# Replacements in a minibinder against a Corynebacterium oxidoreductase

The target is an oxidoreductase from Corynebacterium, possibly a single domain of it, and the binder is a minibinder of 80 residues.

Target sequence: MREADLRYLQEWVSTHAVVEAFVEPETIVNEMSVVLVDITGEFTRRRIGGPKGIDVISSTLGVPVYDVEETGYPQRMREKIERDRILRKREEQRERREKLQRERGESQ

Starting binder, the first incumbent: MKKIIKVDEENSVELYLEEDGLWKLYIPRDISQELLEKIGKKILELKNSGKLKIYSPSREERIGGYMVISIKAEISDDLN

Predicted structure:
Amino acid sequence: MREADLRYLQEWVSTHAVVEAFVEPETIVNEMSVVLVDITGEFTRRRIGGPKGIDVISSTLGVPVYDVEETGYPQRMREKIERDRILRKREEQRERREKLQRERGESQ
Amino acid sequence: MKKIIKVDEENSVELYLEEDGLWKLYIPRDISQELLEKIGKKILELKNSGKLKIYSPSREERIGGYMVISIKAEISDDLN
């Protein structure tokens, strides 16, 4: 586990309300990772290497640590992801409209 | 035992100390994202000012129409 990632996670815990940690298993393309989720469903993800990374986060972050394959992600996280997806699509549509308006203005 | 956290002029959240020794925060499942963010900011503010000391966060539970967050904490008498 990289020291910079540990510092980032510690800072994230100190700046967010009611944080829980969810450990994600390694995959073919990714090492083991942890997701931190706060009361609002906002989250962050960092790689932890392997099982020793679990020991580090369990002993240093002071938050509950869960296995995502056993517990799943909190519903508040899933709801936040969906809301952010909707907002991003609205922002992309707005940017397209503004670009078209500038192009019309330039042809005047 | 009950503590009340005033979030804004129209909204408060309640913390209940239950028989298991944990404070329970009952948040309606249909709560707006805006209000939920205000609750999070208020909790963080109280934590940083020393009025709320959280020792062992517990997990989210879903009970009826609520998301219930259990925490082990010391809570000041003057939250507002």

No laboratory measurements stand behind what follows: the structures and the effects on binding are all computational predictions.

1. Problem: The first candidate puts aspartate in place of Glu37, on the binder's helix, where the glutamate only brushes the target's Thr40. Would this replacement hurt how the binder is predicted to stick to the target? Solution: No, likely no real effect; the incumbent stays. Asp37 has no lasting contact with the target, and Glu60 elsewhere on the binder now rests against the target's Pro74. The charge is unchanged and little contact was there to lose, which probably explains the tie.

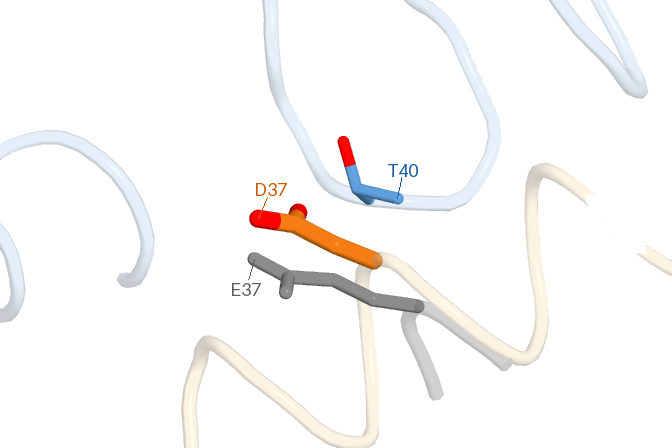
Glu37 (gray) and its replacement Asp37 (orange) on the binder, with the target's Thr40 (blue). Only one of the repeated predictions is pictured each time, with dashes for its possible hydrogen bonds; the text follows the consensus of the predictions, so the two can differ.

2. Problem: Further along the same helix, Gly40 lies lightly against the target's Ala17 and Ile39. The next candidate has isoleucine in place of Gly40. In which direction does that push predicted binding? Solution: Downward, so the incumbent keeps glycine. The model cannot place Ile40 reliably, so its contacts cannot be read. A likely reason is bulk: glycine has no side chain, and a spot this close to the target may have no room for one.

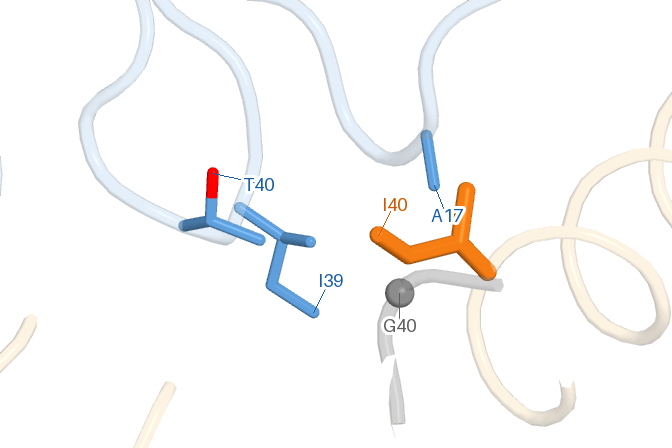
Isoleucine in place of the binder's Gly40, near the target's Ala17, Ile39 and Thr40.

3. Problem: Leu44, also on the helix, nestles against the target's Thr15 and His16. A candidate carries methionine in place of Leu44, another greasy side chain but a longer and more flexible one. Does it strengthen or weaken the modelled complex? Solution: It weakens it, and the incumbent stands. The position of Met44 is uncertain in the model, so no contact can be credited to it. Perhaps the floppier chain settles less well than the compact leucine.

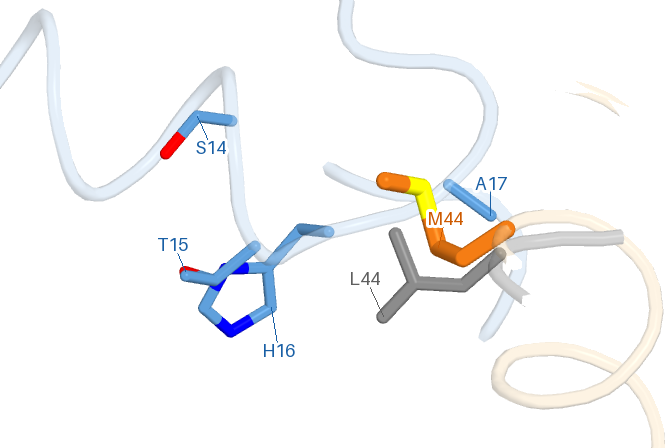
Methionine in place of the binder's Leu44, with the target's Ser14, Thr15, His16 and Ala17.

4. Problem: Near the end of the helix, Asn48 grazes the target's Ser14. Would serine in place of Asn48 hurt the predicted binding? Solution: No, it comes out about even, and the incumbent is kept. Ser48 is too short to hold on to the target steadily, but one small polar side chain has replaced another where the original contact was already faint, so little seems to be at stake.

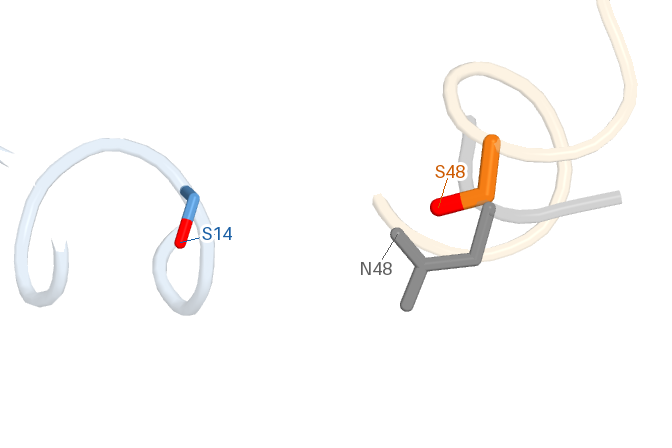
Serine in place of the binder's Asn48, near the target's Ser14.

5. Problem: One residue earlier, Lys47 touches the target's Val13 and His16 only in passing. The candidate has glutamine in place of Lys47, giving up a positive charge but staying polar. Which way does predicted binding move? Solution: Upward, and Gln47 is carried forward into a new incumbent. Its side chain hydrogen-bonds to the backbone of the target's Val18. That specific polar contact, where lysine had only a loose touch, is a plausible source of the gain.

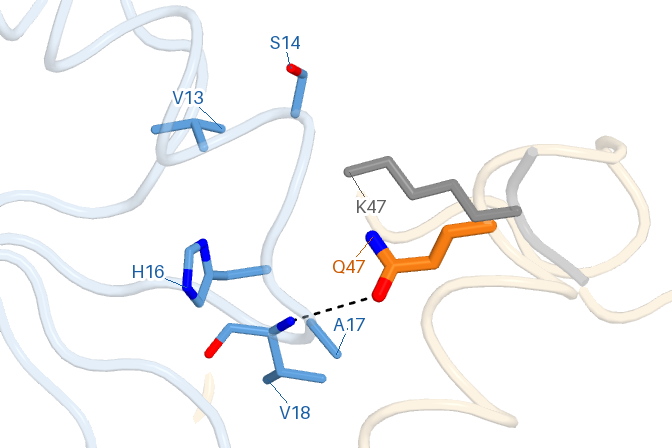
Glutamine in place of the binder's Lys47, with the target's Val13, Ser14, His16, Ala17 and Val18.

6. Problem: On a strand of the binder, Met67 lies against the target's Arg76. Does leucine in place of Met67 strengthen or weaken the computed complex? Solution: It strengthens it, by a large margin, and Leu67 joins Gln47 in the incumbent. Leu67 covers the target's Gln75 as well as Arg76. Elsewhere, the binder's Leu25 and Ile43 now press on the target's Ile39, and Ser58 hydrogen-bonds to Arg76. The compact, branched leucine may simply fit better here, with the neighbouring contacts sharing in the benefit.

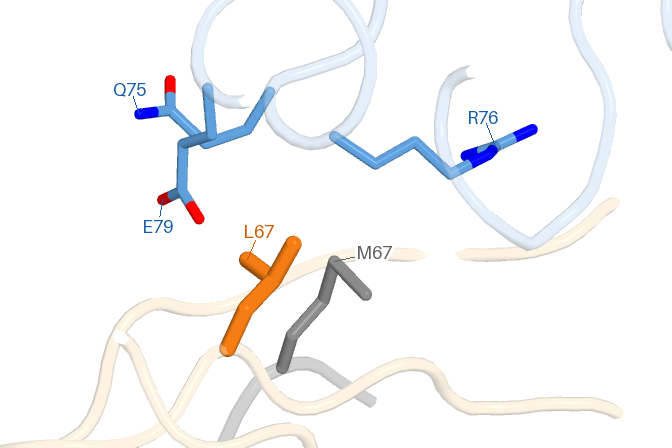
Leucine in place of the binder's Met67, with the target's Gln75, Arg76 and Glu79.

7. Problem: Two residues on, Ile69 makes slight contact with the target's Ile39 and Arg76. The candidate has leucine in place of Ile69, the same size but branched differently. Would it hurt the predicted hold on the target? Solution: Yes, it is expected to, and Ile69 stays. Leu69 itself leans more firmly on Ile39 and Arg76, yet the binder's Pro57 loses the target's Pro64, and Ser58 loses its hydrogen bonds to Glu20 and Arg76. Those losses probably outweigh the local gain.

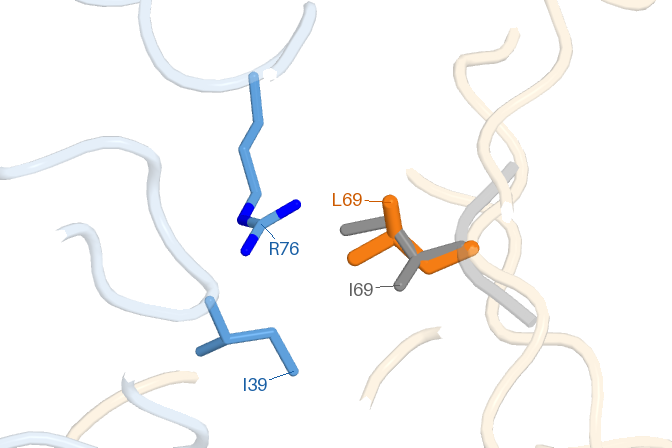
Leucine in place of the binder's Ile69, with the target's Ile39 and Arg76.

8. Problem: Leu44 returns, now seated against the target's Thr15, His16 and Ala17. This time the replacement is phenylalanine, larger and aromatic. In which direction does it push predicted binding? Solution: Downward, and leucine remains. Phe44 keeps all three contacts and adds Ser14, so the contacts do not explain the drop. With methionine also ranked lower, leucine's particular size and shape may be what suits this spot.

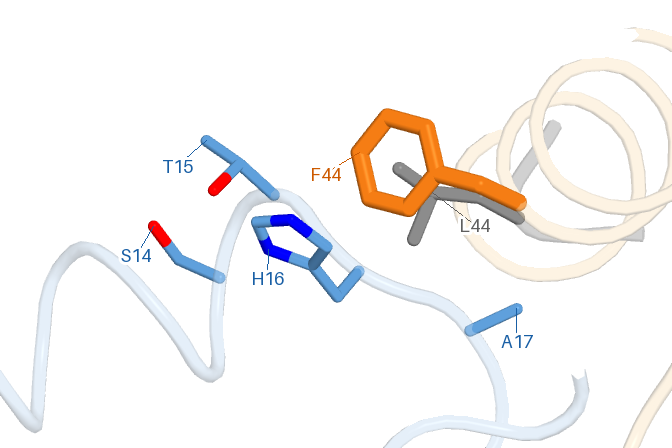
Phenylalanine in place of the binder's Leu44, with the target's Ser14, Thr15, His16 and Ala17.

9. Problem: Gly40, lightly touching the target's Ala17 and Thr40, is tried again with tryptophan, the largest side chain of all. Does the modelled complex grow stronger or weaker? Solution: Much weaker, and the incumbent holds on to glycine. Trp40 has no dependable placement in the prediction. The result fits the idea of a crowded spot: isoleucine lowers the ranking, and the far bulkier tryptophan lowers it a great deal.

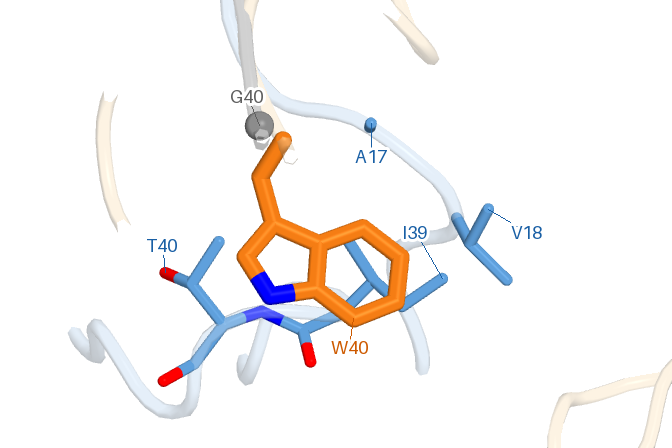
Tryptophan in place of the binder's Gly40, laid onto the earlier design's pose, with the target's Ala17, Val18, Ile39 and Thr40.

10. Problem: Two replacements arrive together: aspartate in place of Gln33 on the helix, and arginine in place of Glu60 on a strand. Gln33 rests on the target's Lys80. Glu60 touches Pro74, Gln75 and Arg76, hydrogen-bonds to the backbone of the latter two, and forms a salt bridge with Arg76. Would the pair hurt predicted binding? Solution: Yes, badly, and neither is kept. Both new residues are poorly resolved in the model. Swapping Glu60 for a positive charge beside the target's Arg76 is a likely problem, but the pair cannot be separated.

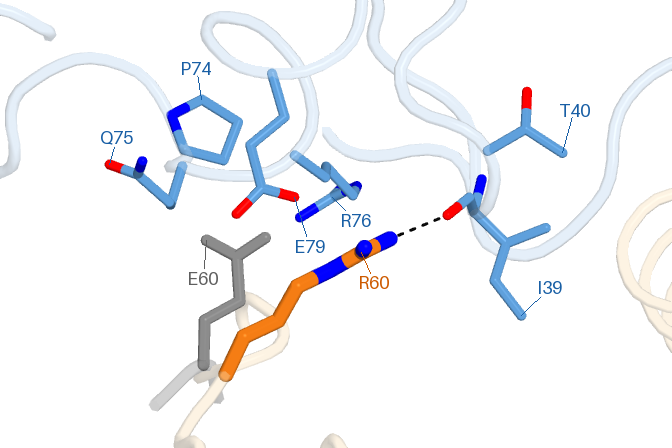
Arginine in place of the binder's Glu60, with the target's Ile39, Thr40, Pro74, Gln75, Arg76 and Glu79.

11. Problem: Another pair: glycine in place of Leu25, a strand residue set against the target's Ile39, and glutamate in place of Gln33, which still rests on the target's Lys80. Which way does predicted binding go? Solution: Upward, and both enter the incumbent. Gly25 touches nothing steadily. Glu33 forms salt bridges with the target's Lys80 and Arg83, though it also sits near the like-charged Asp84, and the binder's Arg29 now reaches Glu79. The new charge pairing is the likelier help, but the two replacements were not tested apart.

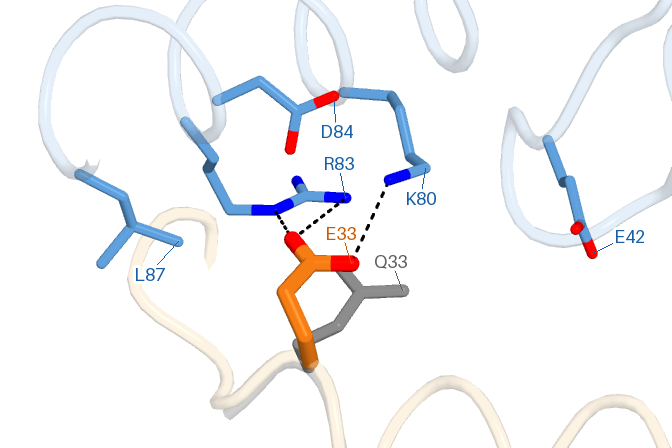
Glutamate in place of the binder's Gln33, with the target's Glu42, Lys80, Arg83, Asp84 and Leu87.

12. Problem: Arg29, in a loop, lies along the target's Glu79 and forms a salt bridge with it. Does tyrosine in place of Arg29 strengthen or weaken the predicted complex? Solution: It weakens it, so arginine stays. Tyr29 still lies against Glu79, but the salt bridge is gone. An uncharged ring cannot replace arginine's positive charge next to an acidic residue, which is probably the cost.

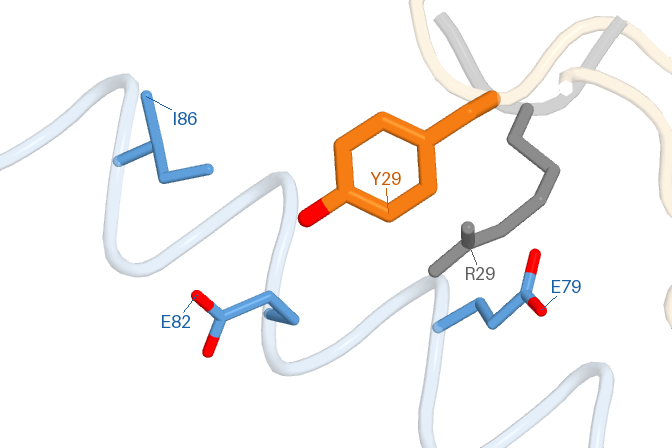
Tyrosine in place of the binder's Arg29, with the target's Glu79, Glu82 and Ile86.

13. Problem: What if the positive charge is kept? The next candidate has lysine in place of Arg29, facing the same Glu79. Would that hurt the expected binding? Solution: Yes, it is predicted to, and arginine is retained again. Lys29 holds no steady contact with the target, though the binder's Glu33 now also lies against Arg83. Charge alone seems not to be enough; arginine's larger charged group may keep hold of Glu79 more easily.

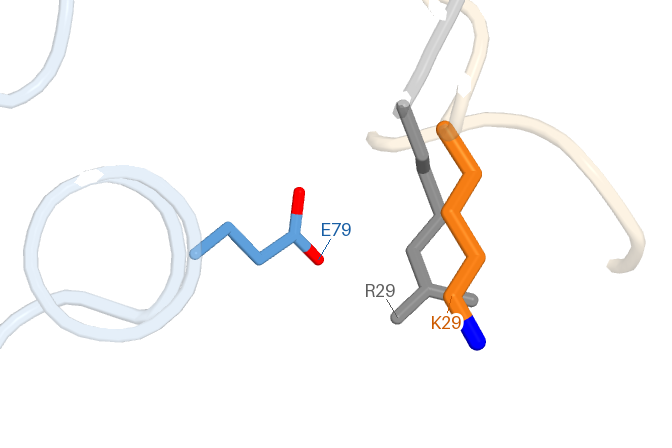
Lysine in place of the binder's Arg29, with the target's Glu79.

14. Problem: In the same loop, Ile31 lightly touches the target's Arg83. The candidate has alanine in place of Ile31, trimming the side chain to a stub. In which direction does predicted binding shift? Solution: Downward, and isoleucine stays. Ala31 has the same slight contact with Arg83, so the listed contacts do not account for the loss. The smaller greasy surface is a possible cause.

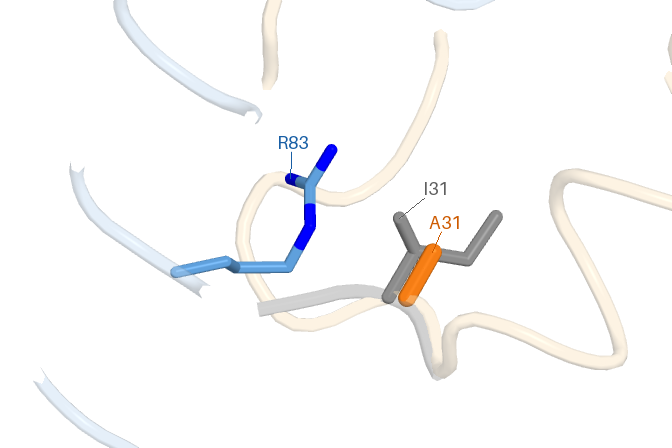
Alanine in place of the binder's Ile31, with the target's Arg83.

15. Problem: Two more come together: glutamate in place of Pro57, a loop residue lightly touching the target's Val18, Glu20 and Tyr66, and phenylalanine in place of Leu67, which covers Gln75 and Arg76. Does the pair strengthen or weaken the modelled complex? Solution: It weakens it severely, and both are dropped. Neither new side chain is placed with confidence. A negative charge near the target's Glu20 could repel, and phenylalanine may be too large for leucine's place, but the blame cannot be divided.

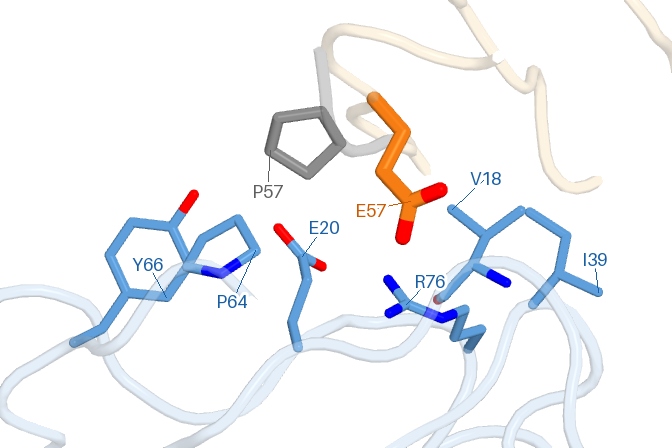
Glutamate in place of the binder's Pro57, laid onto the earlier design's pose, with the target's Val18, Glu20, Ile39, Pro64, Tyr66 and Arg76.

16. Problem: Ile71, on a strand, has no steady contact with the target. Would phenylalanine in place of Ile71 hurt predicted binding? Solution: No, it should help, and Phe71 is carried forward. It does not touch the target steadily either. Elsewhere, the binder's Ser56 now meets Glu20 and Pro57 meets Ile39, while Ile43 lets go of Ile39. Any benefit is presumably indirect, and the contacts do not show how it arises.

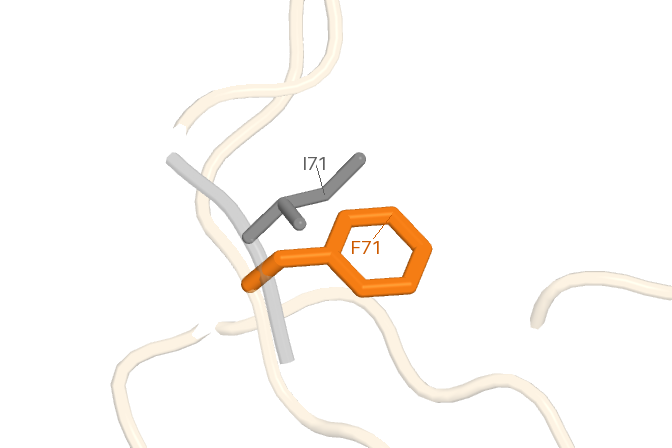
Phenylalanine in place of the binder's Ile71, with no target residue close enough to be drawn.

17. Problem: Ser56, in a loop, sits against the target's Glu20. The candidate has phenylalanine in place of Ser56. Which way does this push predicted binding? Solution: Downward, and the serine stays. Phe56 reaches more of the target, touching Val18, Glu20 and Pro64, and the binder's Glu60 adds Pro74. However, Pro57 loses Ile39. The large ring may disturb its neighbour, so more contact at one position need not mean a better ranking.

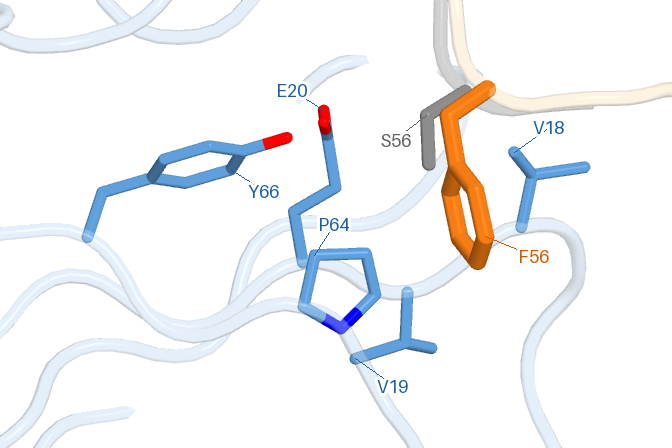
Phenylalanine in place of the binder's Ser56, with the target's Val18, Val19, Glu20, Pro64 and Tyr66.

18. Problem: This candidate combines tyrosine in place of Arg29, which is salt-bridged to the target's Glu79, with arginine in place of Leu36, a helix residue lying on Thr40. Does the pair strengthen or weaken the predicted complex? Solution: It weakens it greatly, and the incumbent is unchanged. Tyr29 hydrogen-bonds to Glu79 but has no salt bridge. Arg36 touches Thr40 and Arg83, and its charge matches Arg83's. Some gains appear elsewhere, but Ile31, Ser56 and Pro57 lose contacts. Repulsion at Arg83 may add to the cost of losing Arg29, though the pair was only tested together.

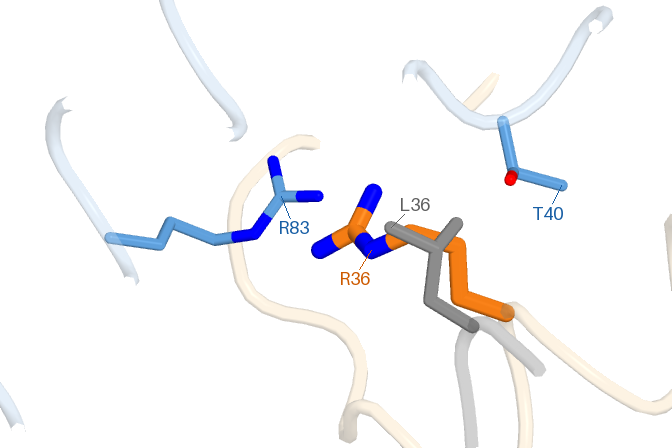
Arginine in place of the binder's Leu36, with the target's Thr40 and Arg83.

The overall best is therefore the candidate with Phe71, which also carries Gln47, Leu67, Gly25 and Glu33. It is predicted to be far better than the starting design.

Final binder: MKKIIKVDEENSVELYLEEDGLWKGYIPRDISEELLEKIGKKILELQNSGKLKIYSPSREERIGGYLVISFKAEISDDLN

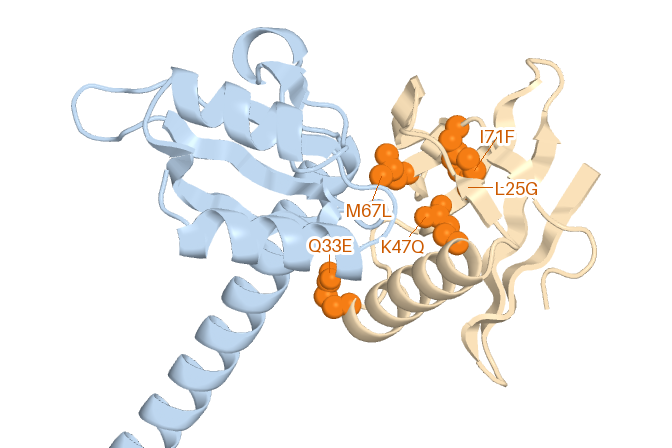
The whole final complex, target pale blue and binder pale orange, with the side chains that differ from the start as orange spheres.

What does this target want from a binder? The predictions favor matching its charged helix. Arginine at 29 suits the target's Glu79 better than tyrosine or lysine. Glutamate at 33 pairs with Lys80 and Arg83, though its gain came alongside Gly25. Glutamate at 60 pairs with Arg76, and reversing that charge was part of a badly ranked pair.

Between these charges, the predictions favor greasy side chains of the right shape: leucine at 44 and 67, and isoleucine at 31 and 69. Leucine at 36 also looks worth keeping, though its only replacement was tested as part of a pair. Glycine at 40 and serine at 56 are best left small. Positions 37 and 48 tolerate modest changes.

Two gains need caution. Gln47 ranked above lysine, but its hydrogen bond to Val18 is not among the final design's contacts. Phe71 helps without a visible reason. What the predictions advise against is bulk at 40, like charges facing each other, and judging a replacement by its own contacts alone, since Phe44, Phe56 and Leu69 all touch more of the target and still rank lower.